Engineer: A loop tyrosine on riboflavin synthase sits among several side chains of this antibody Fv. The target sequence is: MFNGLIREIAKVQSYQNNTLSLKAKYCPNLGDSIAVNGACLSVTKLYEGGFEVELSRESRTHIVIENLKDKVHIEPALRYGDRIDGHLMQGHIDFIGTLEKIQKDENGVDFYISLPKEAMKFMAEKGSIGVDGVSLTINEILKNGIRLTIIPITFKETLFKDYQVGRKINIESDLLARYIYAQLQGKNKGLSWEEVERISYLY

The starting design is: VH: QVQLQESGPGLVKPSETLSLTCAVSGYSDGILYLWGWIRQPPGKGLEWIGSIFIIGIAFYNPSLKSRVTISVDTSKNQFSLKLSSVTAADTAVYYCAGLDQLTTENENWGQGTLVTVSS VL: QSVLTQPPSVSAAPGQKVTISCSGSSSDFRHGHFSWYQQLPGTAPKRLIYDNSKRPSGIPDRFSGSKSGTSATLGITGLQTGDEADYYCGTSDDKMHLVFGGGTKLEIK

A model of the two together, with the target as the first chain:
Amino acid sequence: MFNGLIREIAKVQSYQNNTLSLKAKYCPNLGDSIAVNGACLSVTKLYEGGFEVELSRESRTHIVIENLKDKVHIEPALRYGDRIDGHLMQGHIDFIGTLEKIQKDENGVDFYISLPKEAMKFMAEKGSIGVDGVSLTINEILKNGIRLTIIPITFKETLFKDYQVGRKINIESDLLARYIYAQLQGKNKGLSWEEVERISYLY
Amino acid sequence: QVQLQESGPGLVKPSETLSLTCAVSGYSDGILYLWGWIRQPPGKGLEWIGSIFIIGIAFYNPSLKSRVTISVDTSKNQFSLKLSSVTAADTAVYYCAGLDQLTTENENWGQGTLVTVSS
Amino acid sequence: QSVLTQPPSVSAAPGQKVTISCSGSSSDFRHGHFSWYQQLPGTAPKRLIYDNSKRPSGIPDRFSGSKSGTSATLGITGLQTGDEADYYCGTSDDKMHLVFGGGTKLEIK
């Protein structure tokens, strides 16, 4: 489980044989779960000033491999007692988006991200979304995507300041949205409408 | 104030399923609360059994994982524990508890209920 | 197989000071948030310390906590006869699994 608040921007030393070697100040232990651009991976080797994670076959089919160069976002897994400042994230990337437009104004930076048609059912205004491991709020629903407003501190403290139009992005849809969608299809015992509204206000 | 109360049978036969419910009352913002079960055998220490978020994401003690299910019933403001194939070693006081994962300051425990596994 | 080790018992006189140690066996616990719990006879545990050194509202400042690496310490000053209880440390790993220490019995003599 993850919060969507990156701990560090790590430097990629290499990506070979489905193994990602990272230079980072964070010192994990073997077997720790770490989100890399929002994808939950396990630490398989430790170095002085760095570590390795291994990508499973399933991870490789769901994440943007071309971004595993230069720099990546990292976040260690949540522990009991960690504060959740973003939203609950599993580190399971379910869609790949494309950055279509960047618009800068005095209050922040707007990202326009196109999404697959099947992703749109999980998008809601003021809902949460994971973007390369960063918890963000959806500002506007578009025909084939979303608009996000990135506040100055988040823009400065993430790789978002270096993104260019055309970048492929790891997307994790909100667990709450997926849970509600499954309930509306009658697959599980449902929440009342009041419970859904209460939960949505927490996000 | 969040309040928790355990309920269920105080006596369970060996090989059967231990089933407990925790009723939650008071003000709760729900989704960021982590709800848990902890047990304490007579004269022994605390053992975490498992925890669950209201959206159904659960975590289990590896030593119990094959026998434990924790679930939530939001329509009744309850969460439950099922522990299958019990033995005398499962005799303990069972506590339910909740943590506000947003601030981590608020942690609330039920009063506990003794469950005895005996023929 | 990660464990938290506490001394089985400690004792002190009323008005004195005592410390209770909690030693973690795993290097993963260096990232953990340690809590301390008081359990009076016949009652549920009550959390005295969270996030290594913070006190919940209503806990007097004669209870203190600290952490060094994978180890934690509970300090109790101005001991009172009502402090006679079992004391547990607890922390989490990176899989949301909770671990408790074996407990320490505080005797007031």

Analyst: That is Tyr80, met by VH Leu34, Leu99 and Glu107 and VL Ser92, Met96 and Leu98. Binder residues carry VH or VL, the rest are the target's, and numbering runs sequentially along each chain. Every structure and outcome here is computed, not measured.

Engineer: VL Ser92 hydrogen-bonds to Arg79 and the Tyr80 backbone, and packs against Tyr80. If we swap in VL S92F, does the predicted hold change?

Analyst: Yes, it weakens greatly, and no reliable pose emerges. The ring probably crowds the loop, and it lacks serine's hydroxyl.

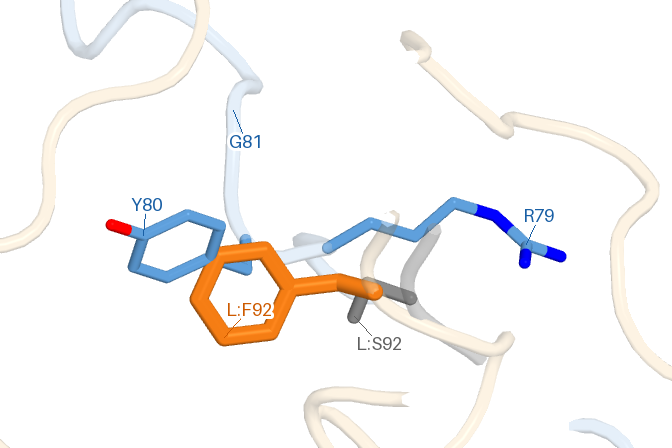
VL S92F overlaid on the earlier pose near Arg79, Tyr80 and Gly81, with old side chains gray, new ones orange and target residues blue. These views use one predicted model apiece and draw its polar contacts as dashes; the text goes by what most predictions agree on, which may be fewer bonds.

Engineer: Next is VH D29I/T103N with VL D28T/S92T. VH Asp29 has no stable partner, VH Thr103 grazes Arg83, VL Asp28 lies near like-charged Asp32, and VL Ser92 holds the Tyr80 loop. True or false: predicted binding falls.

Analyst: True, and the pose is uncertain. Even threonine's extra methyl may crowd VL 92, but no substitution is isolated.

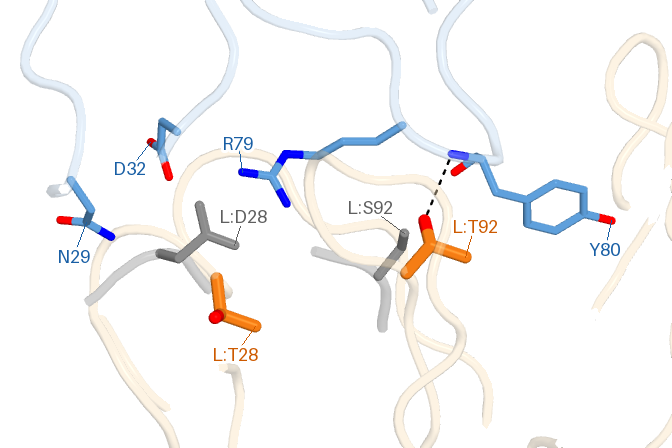
VL D28T/S92T near Asn29, Asp32, Arg79 and Tyr80.

Engineer: VH Phe59 rests on Met1. Can you tell me whether VH F59Y improves or worsens predicted binding?

Analyst: It worsens it sharply, leaving no dependable pose. The added hydroxyl may be unwelcome at this nonpolar contact.

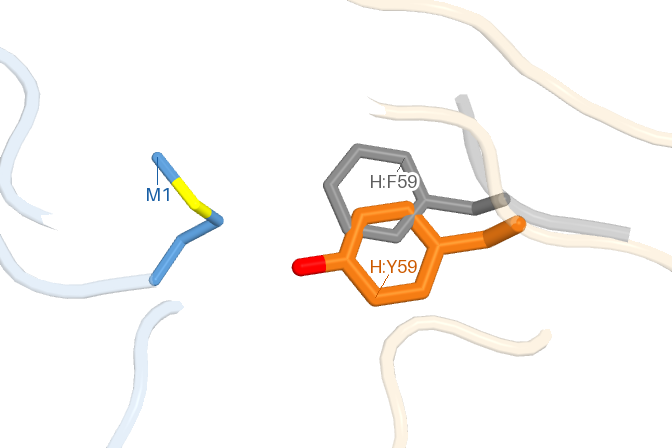
VH F59Y overlaid on the earlier pose beside Met1.

Engineer: VH Leu32 touches Ile84, VH Phe53 Leu88 and VH Phe59 Met1, while VL Lys95 skims Gly31. Briefly: VH L32F/F53Y/F59Y plus VL K95D, and binding?

Analyst: Badly impaired in the prediction, with no settled pose. VH F59Y does that alone, so the others cannot be judged.

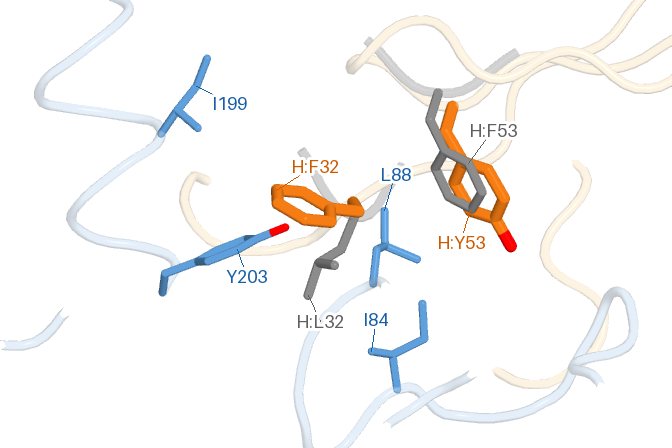
VH L32F/F53Y overlaid on the earlier pose near Ile84, Leu88 and Tyr203.

Engineer: What if we swap in VH D29N and VL S92R, replacing the unpartnered aspartate and the serine against Tyr80?

Analyst: The modelled hold is far weaker, without a trustworthy pose. A long cation beside Arg79 is the likelier culprit, though it is not tested alone.

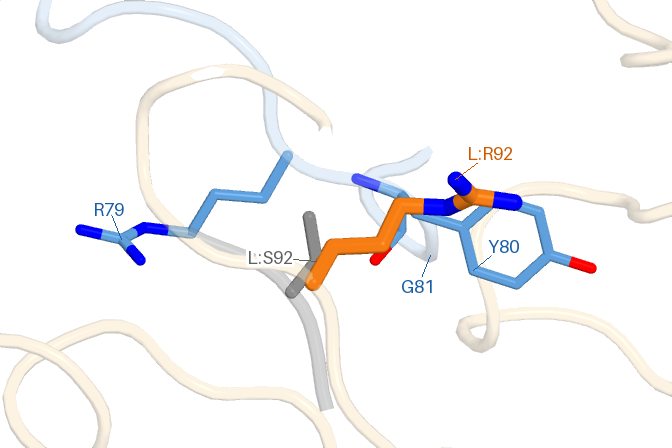
VL S92R overlaid on the earlier pose near Arg79, Tyr80 and Gly81.

Engineer: VL His31 lies against Tyr26 and Arg79 and hydrogen-bonds to the Cys27 backbone. True or false: VL H31Y lowers predicted binding.

Analyst: False; it improves, making this the best design so far. Tyrosine keeps those contacts, and its larger ring may fill the space better. Elsewhere, VH gains packing on Leu88 and Tyr179 but loses a backbone bond to Ile84.

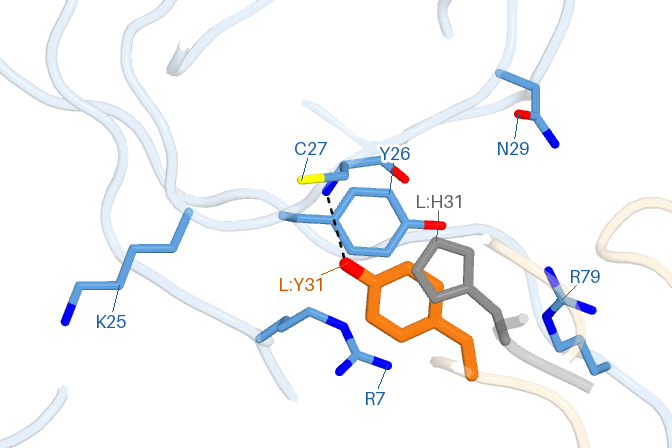
VL H31Y near Tyr26, Cys27 and Arg79.

Engineer: On that design, VH Gly30 brushes Leu202 and VH Thr104 meets Gly81. VH Gln101 packs against Tyr80 and Ile84 and bonds to the loop's backbone, and VL Lys95 salt-bridges Asp32. Does VH G30L/Q101L/T104G with VL K95F help or hurt?

Analyst: It hurts predicted binding severely. VH Leu101 retains only Ile84, VH Leu30 and Gly104 have no lasting contacts, and VL Phe95 trades the salt bridge for packing on Gly31 and Asp32. Any of these could contribute.

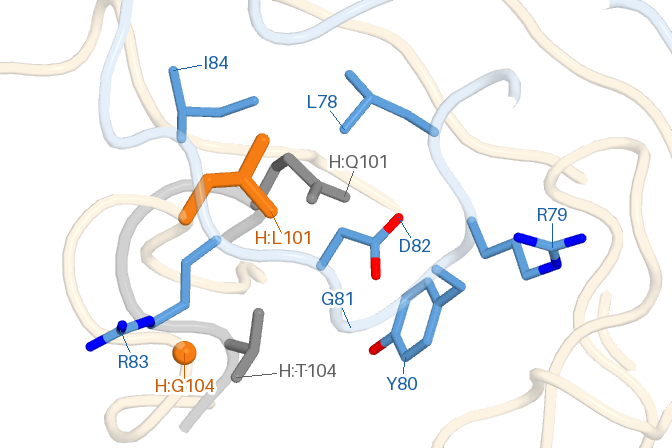
VH Q101L/T104G near Tyr80, Gly81, Asp82 and Ile84.

Engineer: VL Asp94 sits against Arg79 and like-charged Asp32. Briefly: VL D94E and binding?

Analyst: No real predicted effect, so it is not kept. Glutamate forms a salt bridge with Arg79 and a hydrogen bond to Asn29, but stays near Asp32, and VH Ile55 leaves Tyr179. Gains and losses may cancel.

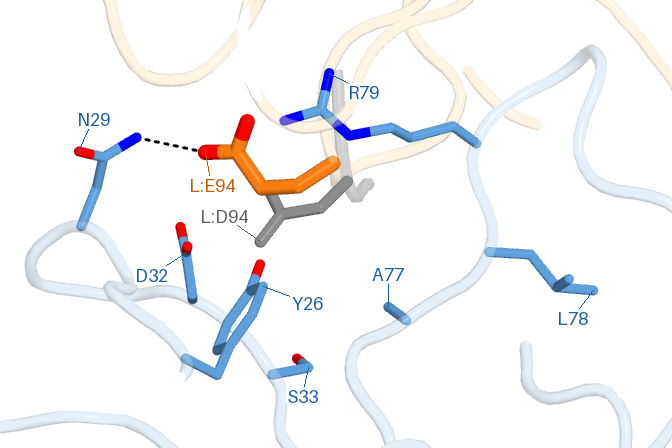
VL D94E near Asn29, Asp32 and Arg79.

Engineer: VH Ile31 packs against Tyr203, and VL Leu98 against Tyr80. With VH I31V and VL L98I swapped in, does the hold change?

Analyst: Yes, it is predicted to weaken. VL Ile98 still meets Tyr80, but VH Val31 loses Tyr203 and only grazes Leu88. Shorter reach may matter, though the pair is not separated.

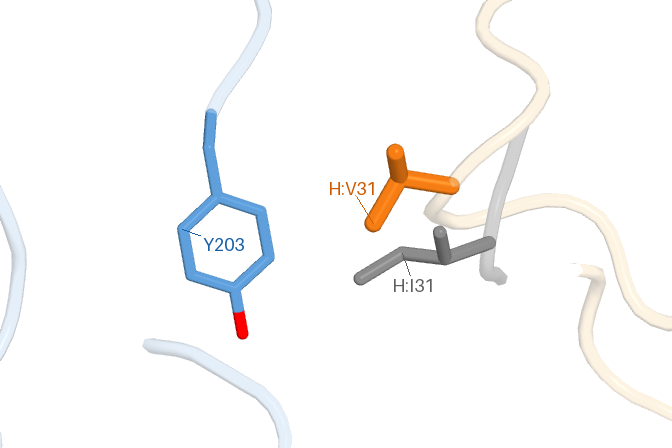
VH I31V beside Tyr203.

Engineer: VH Leu102 hardly reaches Ile84, and VH Thr104 rests on Gly81. True or false: VH L102T/T104V binds less well than the best design so far.

Analyst: False; it is predicted to bind better and is carried forward. VH Thr102 makes a backbone hydrogen bond to Arg83, VH Val104 covers Gly81 and Arg83, and VH Gln101 regains its backbone bond with Ile84. Together they probably seat CDR-H3 more snugly.

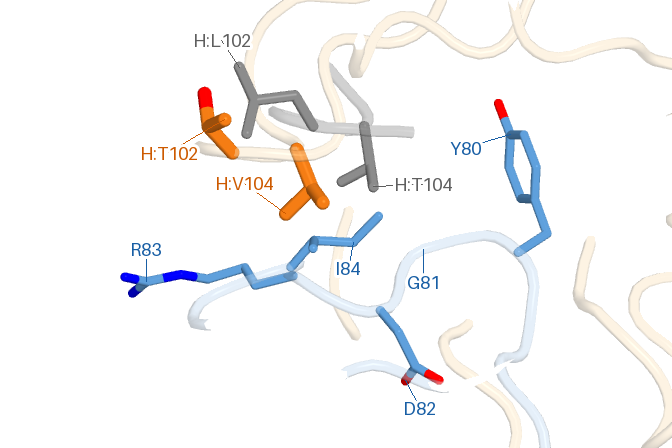
VH L102T/T104V near Gly81, Arg83 and Ile84.

Engineer: VL Asp94 now packs only against Asp32. Does VL D94E improve or worsen this design?

Analyst: It worsens predicted binding. Glutamate stays by Asp32, this time without an Arg79 salt bridge, and VH Leu32 and Phe53 lose Ile84. Its effect seems to depend on the surrounding design.

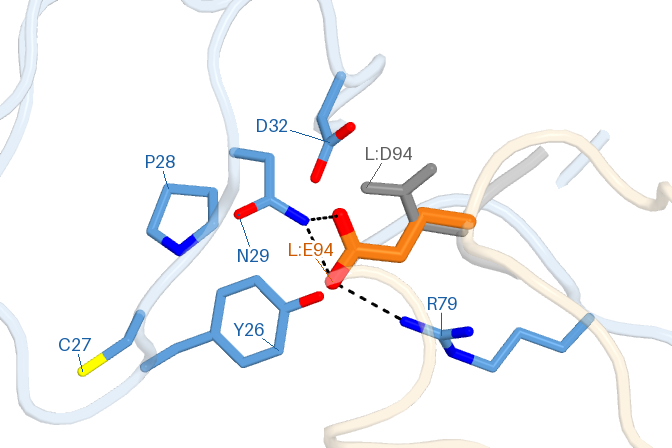
VL D94E near Asn29, Asp32 and Arg79.

Engineer: VH Asp29 skims Leu202, VH Leu32 touches Ile84 and Leu88, and VH Gln101 packs and pairs backbones with Ile84. VL His33 meets Gly81 and hydrogen-bonds to Asp82. Briefly: VH D29I/L32N/Q101M plus VL H33P?

Analyst: Predicted binding improves, and all four stay. VH Met101 keeps the Ile84 contacts and adds Asp82, while VL Pro33 gives up the hydrogen bond and packs against Arg79 and Gly81. VH Asn32 retains only Ile84, and VH Ile29 remains peripheral. Closer packing along the loop may explain it, but no single substitution earns the credit.

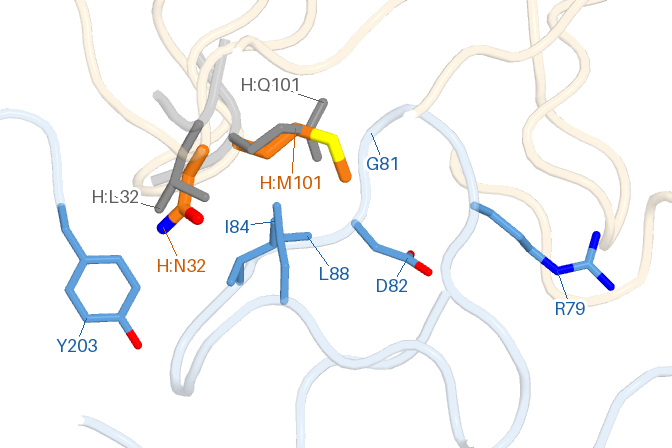
VH L32N/Q101M near Asp82, Ile84 and Leu88.

Engineer: VH Ile31 now touches Leu176 and Tyr203, and VL Ser92 still grips Arg79 and Tyr80. If we swap in VH I31F and VL S92M, is the hold any different?

Analyst: It is predicted to be far weaker, with no credible pose. Every mutant enlarging VL Ser92 has fared worse, suggesting a tight space, though VH Phe31 may also contribute.

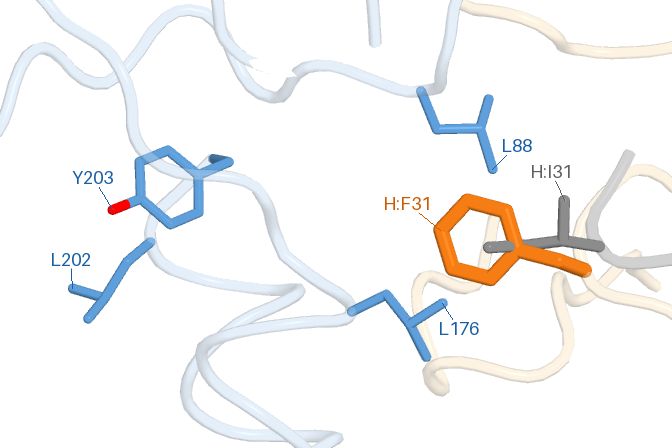
VH I31F near Leu88, Leu176, Leu202 and Tyr203.

Engineer: VH Thr102 bonds through its backbone to Arg83. True or false: VH T102E reduces predicted binding.

Analyst: False; it is about the same, and threonine stays. Glutamate loses that bond and only brushes Arg83 and Ile84, so the bond seems dispensable.

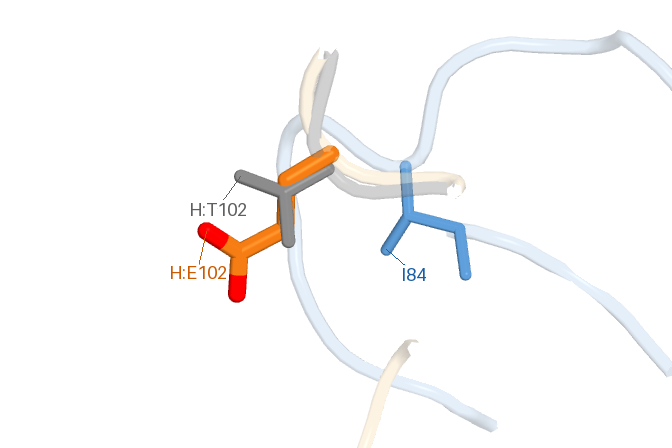
VH T102E beside Ile84.

Engineer: VL Arg30 hydrogen-bonds to the Cys27 backbone. Can you tell me whether VL R30Y helps or hurts?

Analyst: It hurts predicted binding. Tyrosine packs against Tyr26 and makes a backbone bond to Arg79, but the Cys27 bond goes, as do VL Ser27's bonds to Asn29. The new contacts apparently do not replace that polar network.

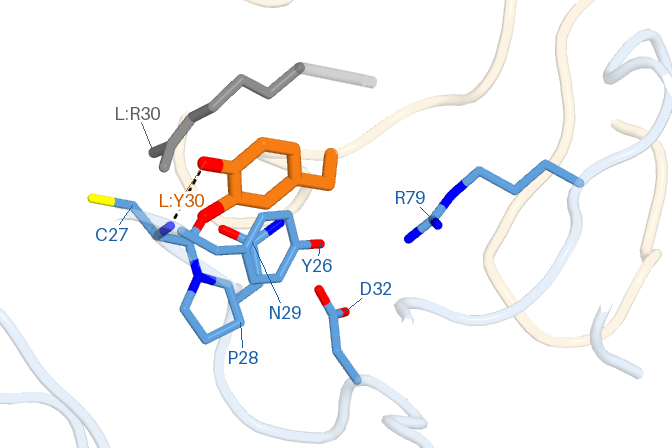
VL R30Y near Tyr26, Cys27, Asn29 and Arg79.

Engineer: Which design comes out best overall?

Analyst: The one carrying VH D29I/L32N/Q101M/L102T/T104V and VL H31Y/H33P. It is predicted to bind far better than the start, with a confidently modelled interface. Its sequence is: VH: QVQLQESGPGLVKPSETLSLTCAVSGYSIGINYLWGWIRQPPGKGLEWIGSIFIIGIAFYNPSLKSRVTISVDTSKNQFSLKLSSVTAADTAVYYCAGLDMTTVENENWGQGTLVTVSS VL: QSVLTQPPSVSAAPGQKVTISCSGSSSDFRYGPFSWYQQLPGTAPKRLIYDNSKRPSGIPDRFSGSKSGTSATLGITGLQTGDEADYYCGTSDDKMHLVFGGGTKLEIK

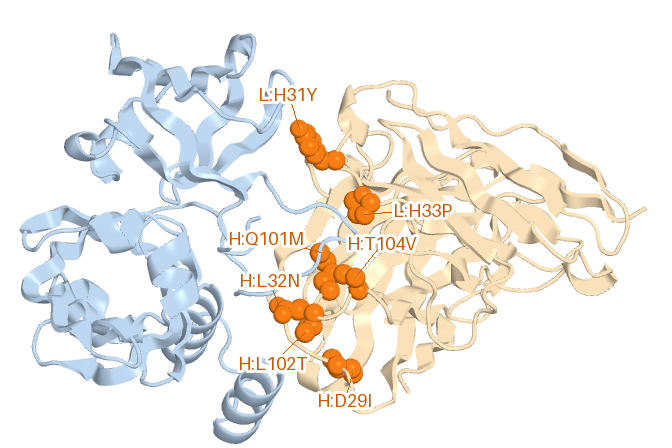
The final complex, with the target pale blue, the binder pale orange and side chains that differ from the start as orange spheres.

Engineer: What does this target want from a binder?

Analyst: The predictions favor a close fit along the loop from Arg79 to Ile84. Tyr80 takes aliphatic packing from VH Leu34 and Leu99 and VL Met96 and Leu98, plus hydrogen bonds from VH Glu107 and a small serine at VL 92. VH Met101, VH Val104 and VL Pro33 cover the rest of the loop, though each arrives with other substitutions.

Around Tyr26 and Cys27, they favor tyrosine at VL 31 and arginine at VL 30, both bonding to the target's backbone. Nonpolar side chains suit the other flank: VH Phe59 on Met1, and VH Ile31 on Leu176 and Tyr203.

They argue against bulk at VL 92, a hydroxyl on VH Phe59, tyrosine at VL 30, and lengthening the acid at VL 94 beside Asp32.